Interviewer: The target is a bacterial ASCH domain-containing protein, with this sequence: MKILSIKQPWAWLIVEGLKDVENRTWYTNFRGKFLVHAGKSFDDLGYYYLLHWGNTKEKKAISEMLPSKSDFYKGGIVGISEVVNCVTKSESIWFEGPFGFMLGESRPLDFIPLKGKLGFFESEELKIFTAKSCKILKDNSVKIAEDEMMEGGTGGSRE

The starting binder is a nanobody, numbered sequentially along its chain: QVKLQESGGGLVQPGESLTLSCAVSVRLESLNYLGWYRQAPGKQREMVASILLSGSAKYLDSVKGRFTVSRDNTKNTVKLQMNSLKPEDTAIYYCNALRIKGGVLSEYWGQGTQVTVSS

The two are predicted to dock like this:
Amino acid sequence: MKILSIKQPWAWLIVEGLKDVENRTWYTNFRGKFLVHAGKSFDDLGYYYLLHWGNTKEKKAISEMLPSKSDFYKGGIVGISEVVNCVTKSESIWFEGPFGFMLGESRPLDFIPLKGKLGFFESEELKIFTAKSCKILKDNSVKIAEDEMMEGGTGGSRE
Amino acid sequence: QVKLQESGGGLVQPGESLTLSCAVSVRLESLNYLGWYRQAPGKQREMVASILLSGSAKYLDSVKGRFTVSRDNTKNTVKLQMNSLKPEDTAIYYCNALRIKGGVLSEYWGQGTQVTVSS
């Protein structure tokens, strides 16, 4: 299964189902499930902005849901998501561009320490945990995560 | 529509325990926030405990260490384990849920269940 490294607090927003776009400077043809990796870096300015970013009920609710800065997991897998499209325009409040990865259903997973890499990547270490990750997704239709990990060759991003 | 139904309230003595349960009519994974609020006579409604999709929980300071919120995605239920109950915990307890999608916040409330801790 492919993995994408994302800075906190943005990775947290994705896996909690609050953020439906991941912004990148590069286009991707990848579509499908991927593991959300929380990078070691933290976006301090972004976090401060989110604490005070707006007056709508949605924005205030999100600000109140944010954990304390020290409570974010960093340097590992925090969840699973899906790229359903890659766009240059979107009405999502999360879209900034120039490219937006439009995200399908996102879910948190138990934390798995892992070094991050640029772009989409795969990890041989993570193949050992595939069965556990699929149990967390539990449903008659959960085989996709295991099949993708079993297909894992060197998938790469141009970044 | 999302429907929330609380159960498990009642009359107890100080120091005793109760477990509140909230049955939810949709998959819990479709809701960003699940929580318990309470309202004592003559007071404003206050958040007691909340739990996110990840299982991350927050608590009112006066209940930390005594109350535990949990979610069971397979049974579509949210529970509040209340230990070492005190008379000041006497209130109507409400289950609450938020769904945030596409810039729209939807808020859902149960009808409440009475918890009374005798003095």

Designer: All structures and outcomes here are predictions from a model, with no experimental measurement behind them.

Interviewer: What does S54G, in the binder's CDR2, do?

Designer: It ranks worse than the start. The serine hydrogen-bonds to target E16 and rests against target P108. With glycine, the model cannot place the binder reliably. Losing the hydroxyl and loosening the loop are both plausible causes.

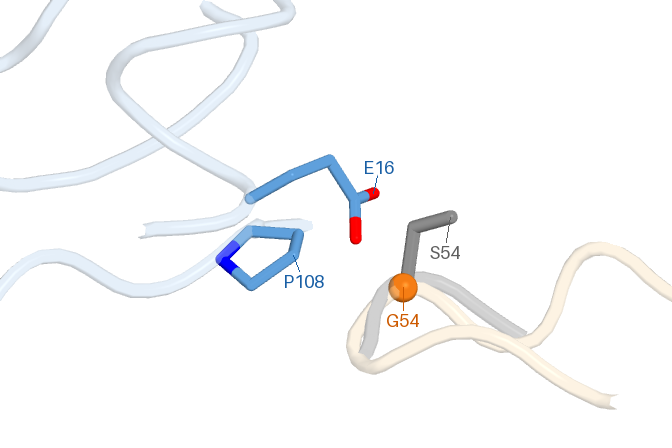
S54G beside target E16 and P108, with the old side chain in gray, the new residue in orange and the target's residues in blue. The close-ups each come from a single predicted structure, whose polar contacts are dashed; a bond that most other predictions lack is treated as absent in the text.

Interviewer: And G103D, in CDR3?

Designer: The ranking is essentially unchanged. Glycine only grazes target E58, while aspartate reaches target I93. A carboxylate is a poor partner for a hydrocarbon side chain, which may be why the contact brings no benefit. The start remains the incumbent.

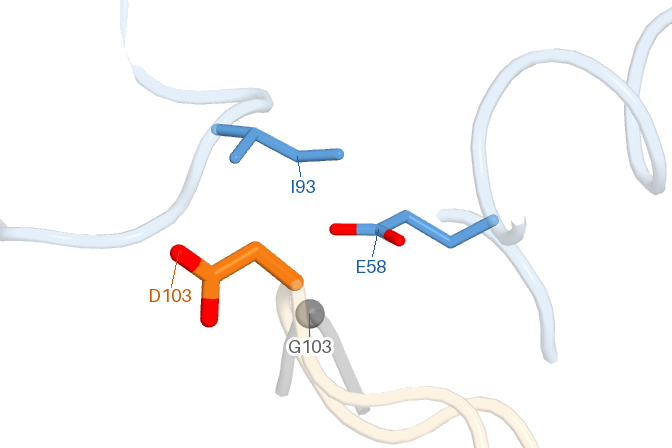
G103D with target E58 and I93.

Interviewer: How about L105R, in the same loop?

Designer: The calculation disfavors it. Leucine lies against K57 and E58 on a target helix, and the arginine variant has no dependable binding arrangement. Charged residues have hydrocarbon stems that a leucine can cover, whereas arginine may bring unwelcome positive charge near target K57.

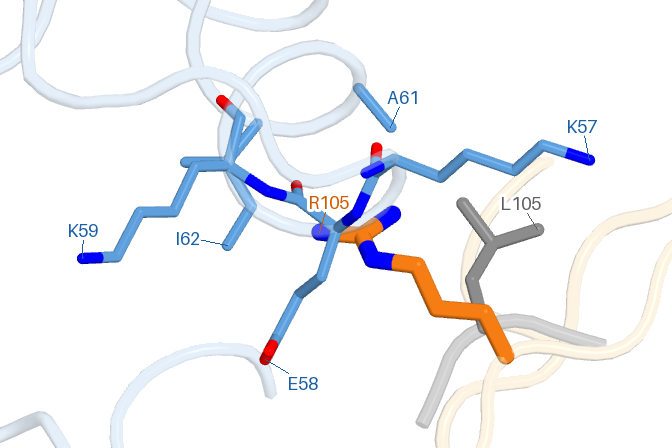
L105R laid onto the earlier design's pose, near target K57, E58 and A61.

Interviewer: Back in CDR2, what happens with S54E?

Designer: It is expected to reduce affinity. The model settles on no clear placement, so the reason is an inference: serine can donate a hydrogen bond to target E16, while glutamate would confront it with another negative charge.

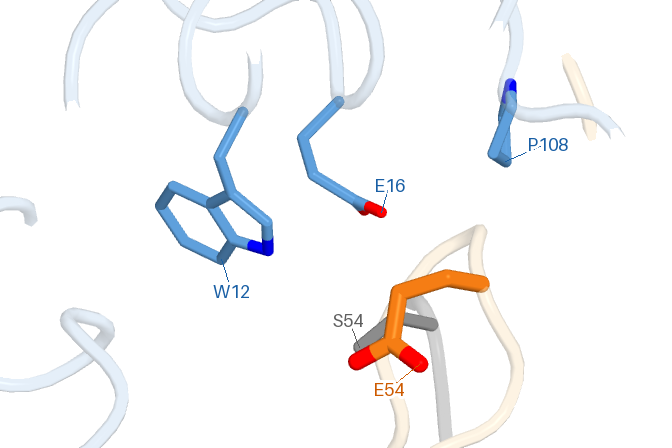
S54E with target W12, E16 and P108.

Interviewer: And tryptophan there, S54W?

Designer: This variant also ranks worse, and its binding geometry is uncertain. The indole may be too large for the space by target E16 and P108. With smaller, acidic and bulky replacements all disfavored, the position seems to suit a compact hydrogen-bond donor.

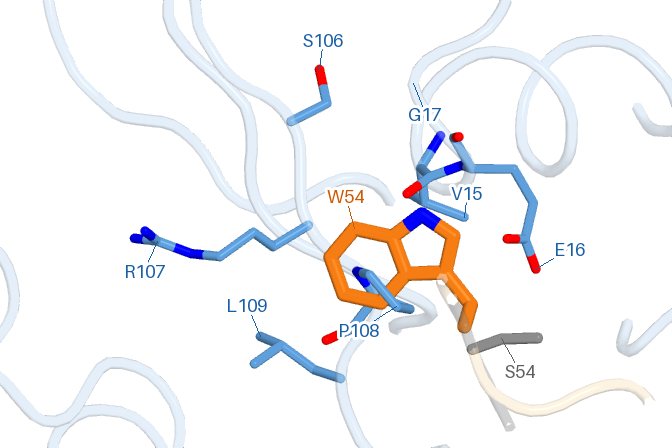
S54W laid onto the earlier design's pose, near target E16, R107 and P108.

Interviewer: What about S56Y, further along CDR2?

Designer: It ranks far better and becomes the incumbent. Serine has no consistent contact here, but tyrosine lies against target P67 and D71 and hydrogen-bonds to D71. Aromatic rings sit well on proline, and the hydroxyl suits a carboxylate, so the gain probably comes from bridging a gap with matching chemistry.

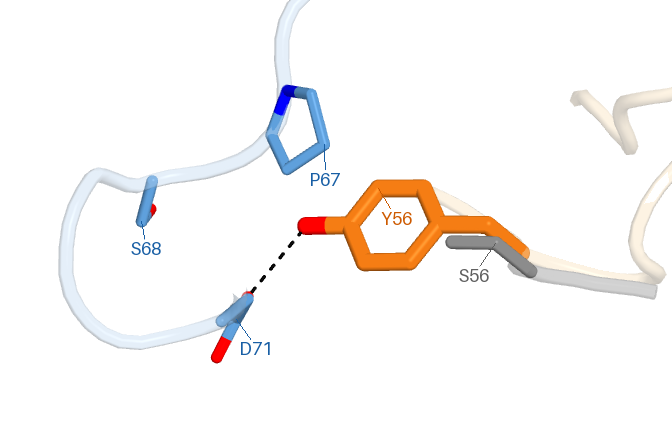
S56Y with target P67, S68 and D71.

Interviewer: With Y56 in place, how does L98M in CDR3 fare?

Designer: It is expected to enhance affinity, making S56Y/L98M the incumbent. Both side chains contact target M65. Elsewhere, binder L105 gains a backbone hydrogen bond to target E58, while binder I100 loses its contact with that glutamate. Flexible methionine may let CDR3 settle more comfortably while keeping the site hydrophobic.

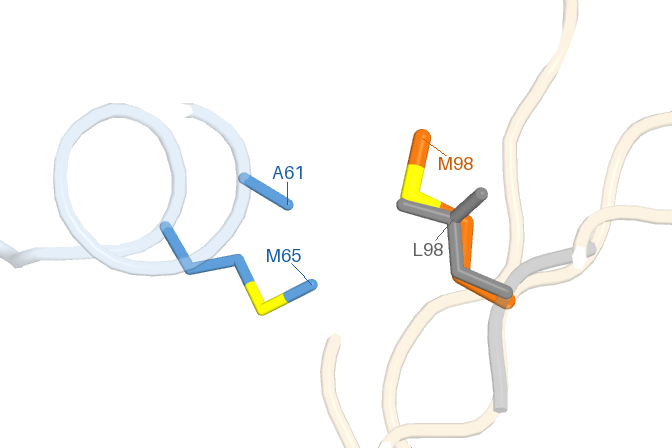
L98M with target A61 and M65.

Interviewer: What does the model make of L52E, in CDR2?

Designer: It is strongly disfavored. Leucine nestles among target W12, E16 and M65. Glutamate still touches W12 and M65, but puts its charge close to that of E16, and the backbone bond from binder L105 to target E58 disappears. Repulsion and a charge in greasy surroundings are the likely costs.

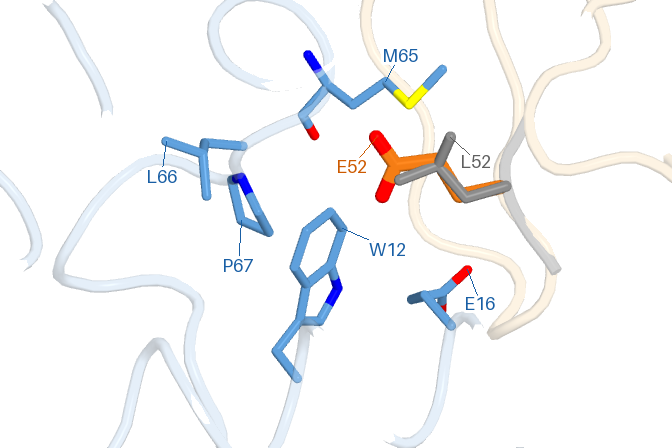
L52E with target W12, E16, M65, L66 and P67.

Interviewer: Turning to CDR1, what about N32S?

Designer: By the model, it is far less likely to bind. Asparagine hydrogen-bonds to the backbone of target E16 and contacts target L18. Serine, apparently too short, only brushes that stretch.

The binder also shifts. Its K58 gains contact with target E64 and M65, and its M98 trades target M65 for A61. Binder Y56 loses its packing against target D71, and binder L105 its backbone bond to target E58.

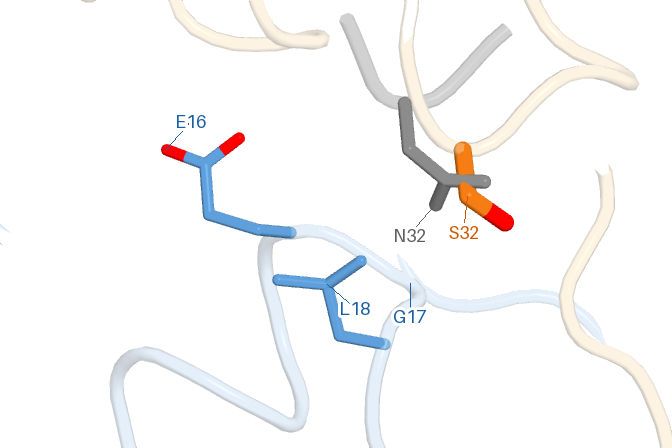
N32S with target E16, G17 and L18.

Interviewer: How does L105H in CDR3 compare with the incumbent?

Designer: It ranks far worse. Leucine here covers target K57, E58 and A61, with its backbone bonded to E58. Histidine, like arginine, leaves no trustworthy pose to inspect. Both results suggest that this helix face prefers an aliphatic side chain to a polar one.

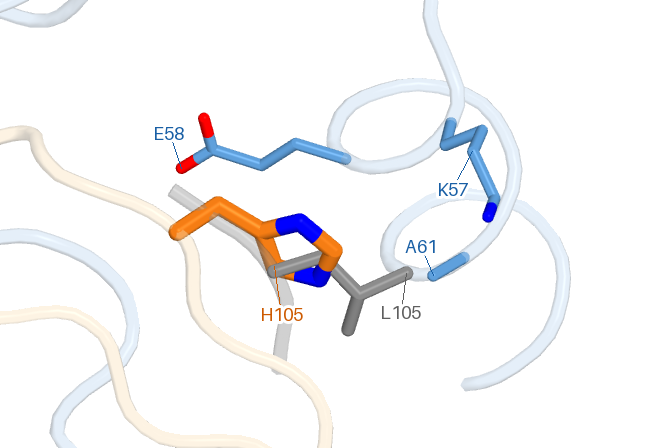
L105H with target K57, E58 and A61.

Interviewer: And G103F, in that same loop?

Designer: It is expected to enhance affinity greatly, and the incumbent becomes S56Y/L98M/G103F. Where glycine scarcely reaches target E58, phenylalanine fits against target W53, E58, K59, I62 and I93, with a shift in pose. The ring probably buries a hydrophobic patch bordered by the stems of charged residues. Aspartate also reaches I93 without helping, so a broad nonpolar surface seems to be what matters.

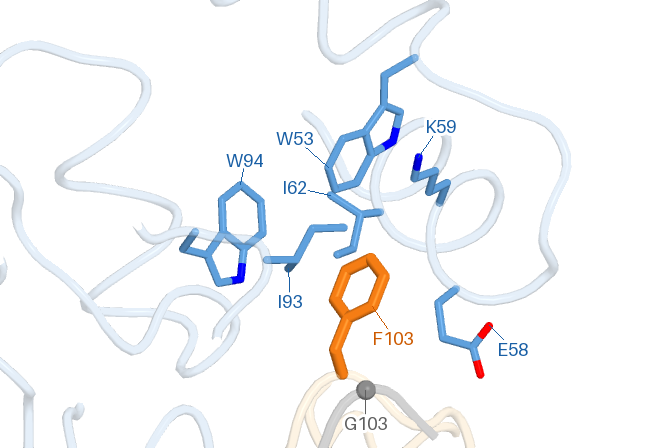
G103F with target W53, E58, K59, I62 and I93.

Interviewer: What does L52E do on this new background?

Designer: It ranks worse here too. The binder moves, and glutamate keeps leucine's contact with target M65 but loses target W12. It again sits near target E16, so the same repulsion presumably applies.

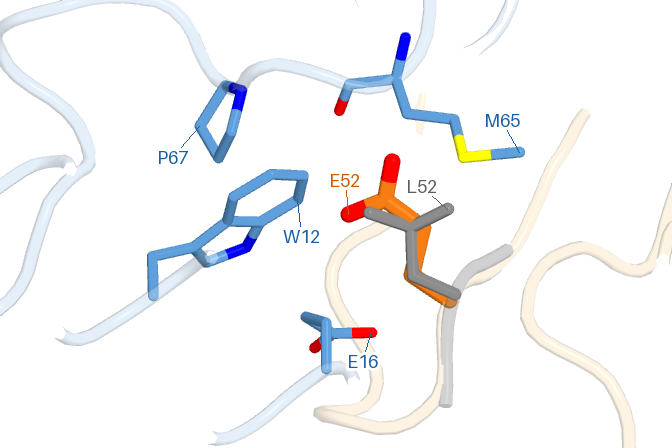
L52E in the F103 background, with target W12, E16, M65 and P67.

Interviewer: What about S54K, also in CDR2?

Designer: The calculation heavily disfavors it. Serine bonds to target E16 through both side chain and backbone. Lysine gives that up, lying along target P108 and L109 and forming a salt bridge with target D110.

As the pose shifts, binder L52 leaves target M65, binder L53 loses its backbone bond to target E16, and binder Y56 loses a bond it makes in the incumbent to the backbone of target S68. The salt bridge apparently cannot repay the disruption across CDR2.

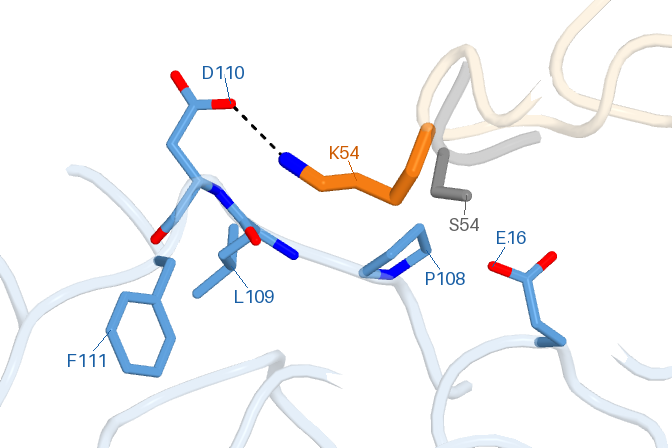
S54K with the old binder laid onto the new pose, near target E16, P108, L109 and D110.

Interviewer: How does N32F, in CDR1, come out?

Designer: It is expected to reduce affinity sharply. In a shifted pose, phenylalanine touches target L18 and M65, but it cannot make asparagine's hydrogen bond to the backbone of target E16. Serine loses that bond too, which points to a need for a polar group with sufficient reach.

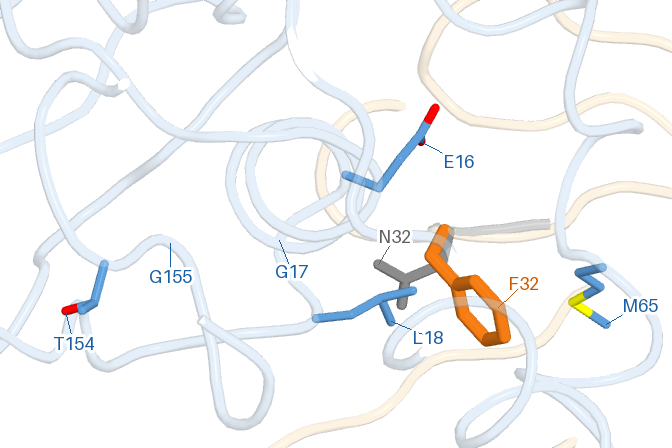
N32F with target E16, G17, L18 and M65.

Interviewer: And G102K, in CDR3?

Designer: It ranks about level with the incumbent and is not kept. The pose shifts, but neither glycine nor lysine engages the target consistently. The added charge probably stays in solvent.

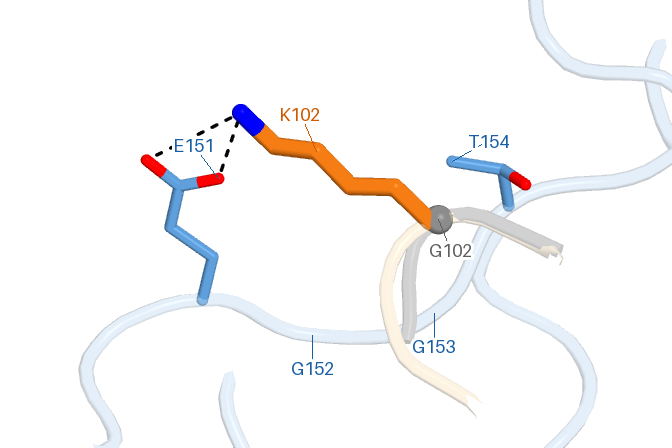
G102K with the old binder laid onto the new pose, showing target E151 through T154.

Interviewer: What does E29L do in CDR1?

Designer: Predicted affinity stays about the same, so the incumbent stands. Glutamate has no stable partner on the target. With the binder repositioned, leucine touches target I144 and its backbone hydrogen-bonds to target R107. The contacts do not explain why this yields no gain.

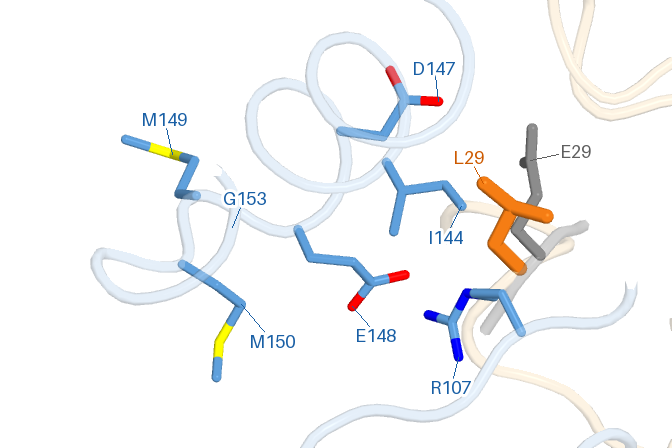
E29L with target R107, I144 and neighboring residues.

Interviewer: What about L53G, in CDR2?

Designer: That variant is much less likely to bind, by the model. Leucine rests on target E16 and P108 and bonds to E16 through its backbone. Glycine only skims them, and the bond is gone. In the altered pose, binder L52 also loses target E16, although binder N32 picks up target M65. The leucine side chain may hold the backbone in position for hydrogen bonding.

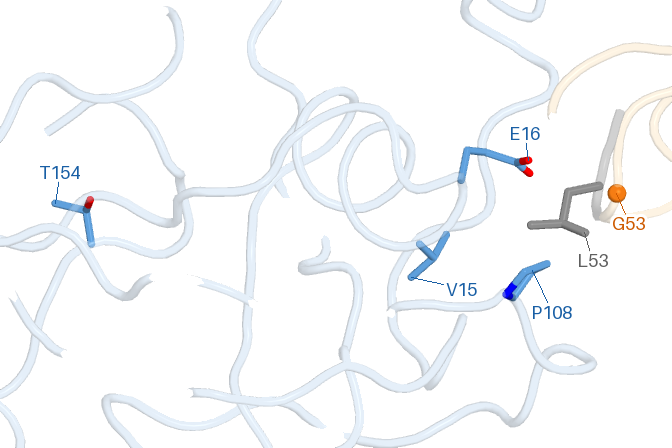
L53G with target V15, E16 and P108.

Interviewer: And S30E, in CDR1?

Designer: The calculation neither favors nor disfavors it, and serine stays. Although the pose changes, neither residue makes lasting contact with the target, which suggests an exposed position.

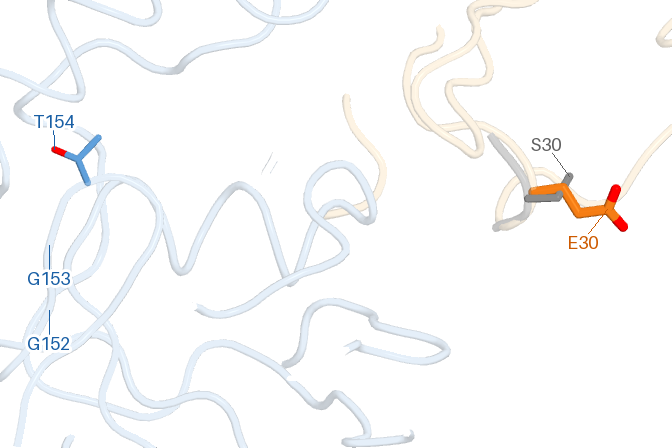
S30E with target G152, G153 and T154.

Interviewer: Which design ranks best overall?

Designer: S56Y/L98M/G103F, which ranks far better than the start and has a confidently predicted interface. Its sequence is: QVKLQESGGGLVQPGESLTLSCAVSVRLESLNYLGWYRQAPGKQREMVASILLSGYAKYLDSVKGRFTVSRDNTKNTVKLQMNSLKPEDTAIYYCNAMRIKGFVLSEYWGQGTQVTVSS

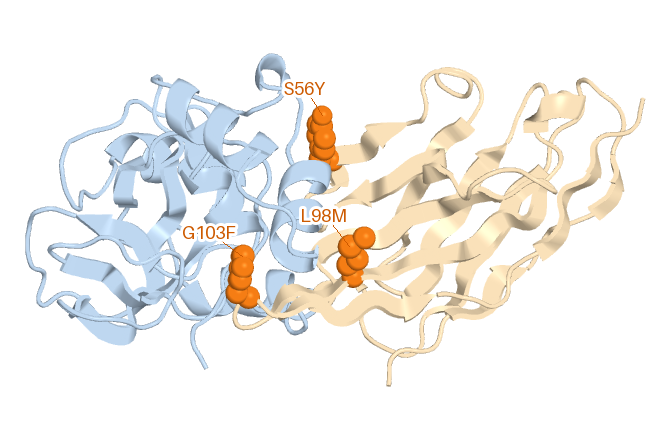
The whole final complex, with the target pale blue, the binder pale orange and the side chains of S56Y/L98M/G103F as orange spheres.

Interviewer: What does this target want from a binder?

Designer: The predictions favor preserving a close fit around target E16. On the binder, that means asparagine at 32 to reach the target's backbone, a small hydroxyl at 54, and leucines at 52 and 53 against target W12, M65 and P108. Nearby, they favor tyrosine at binder 56, with a ring for target P67 and a hydrogen-bond donor for target D71.

In CDR3, they favor nonpolar side chains: methionine at 98 against target M65, leucine at 105 along the helix bearing target K57 and A61, and phenylalanine at 103 among target W53, I62 and I93. Binder Y33 and I100 add hydrophobic contact, and binder K58 bonds to the backbone of target E64 and L66, though no variant probes these positions.

They disfavor acidic side chains near target E16, polar replacements at binder 105, and swaps at binder 32, 53 or 54 that give up the hydrogen bonds to E16, even for new packing or a salt bridge. The swaps at binder 29, 30 and 102 make little difference. The largest predicted gains come from replacing small, scarcely engaged residues with aromatic ones that reach a matching surface while the existing hydrogen bonds stay intact.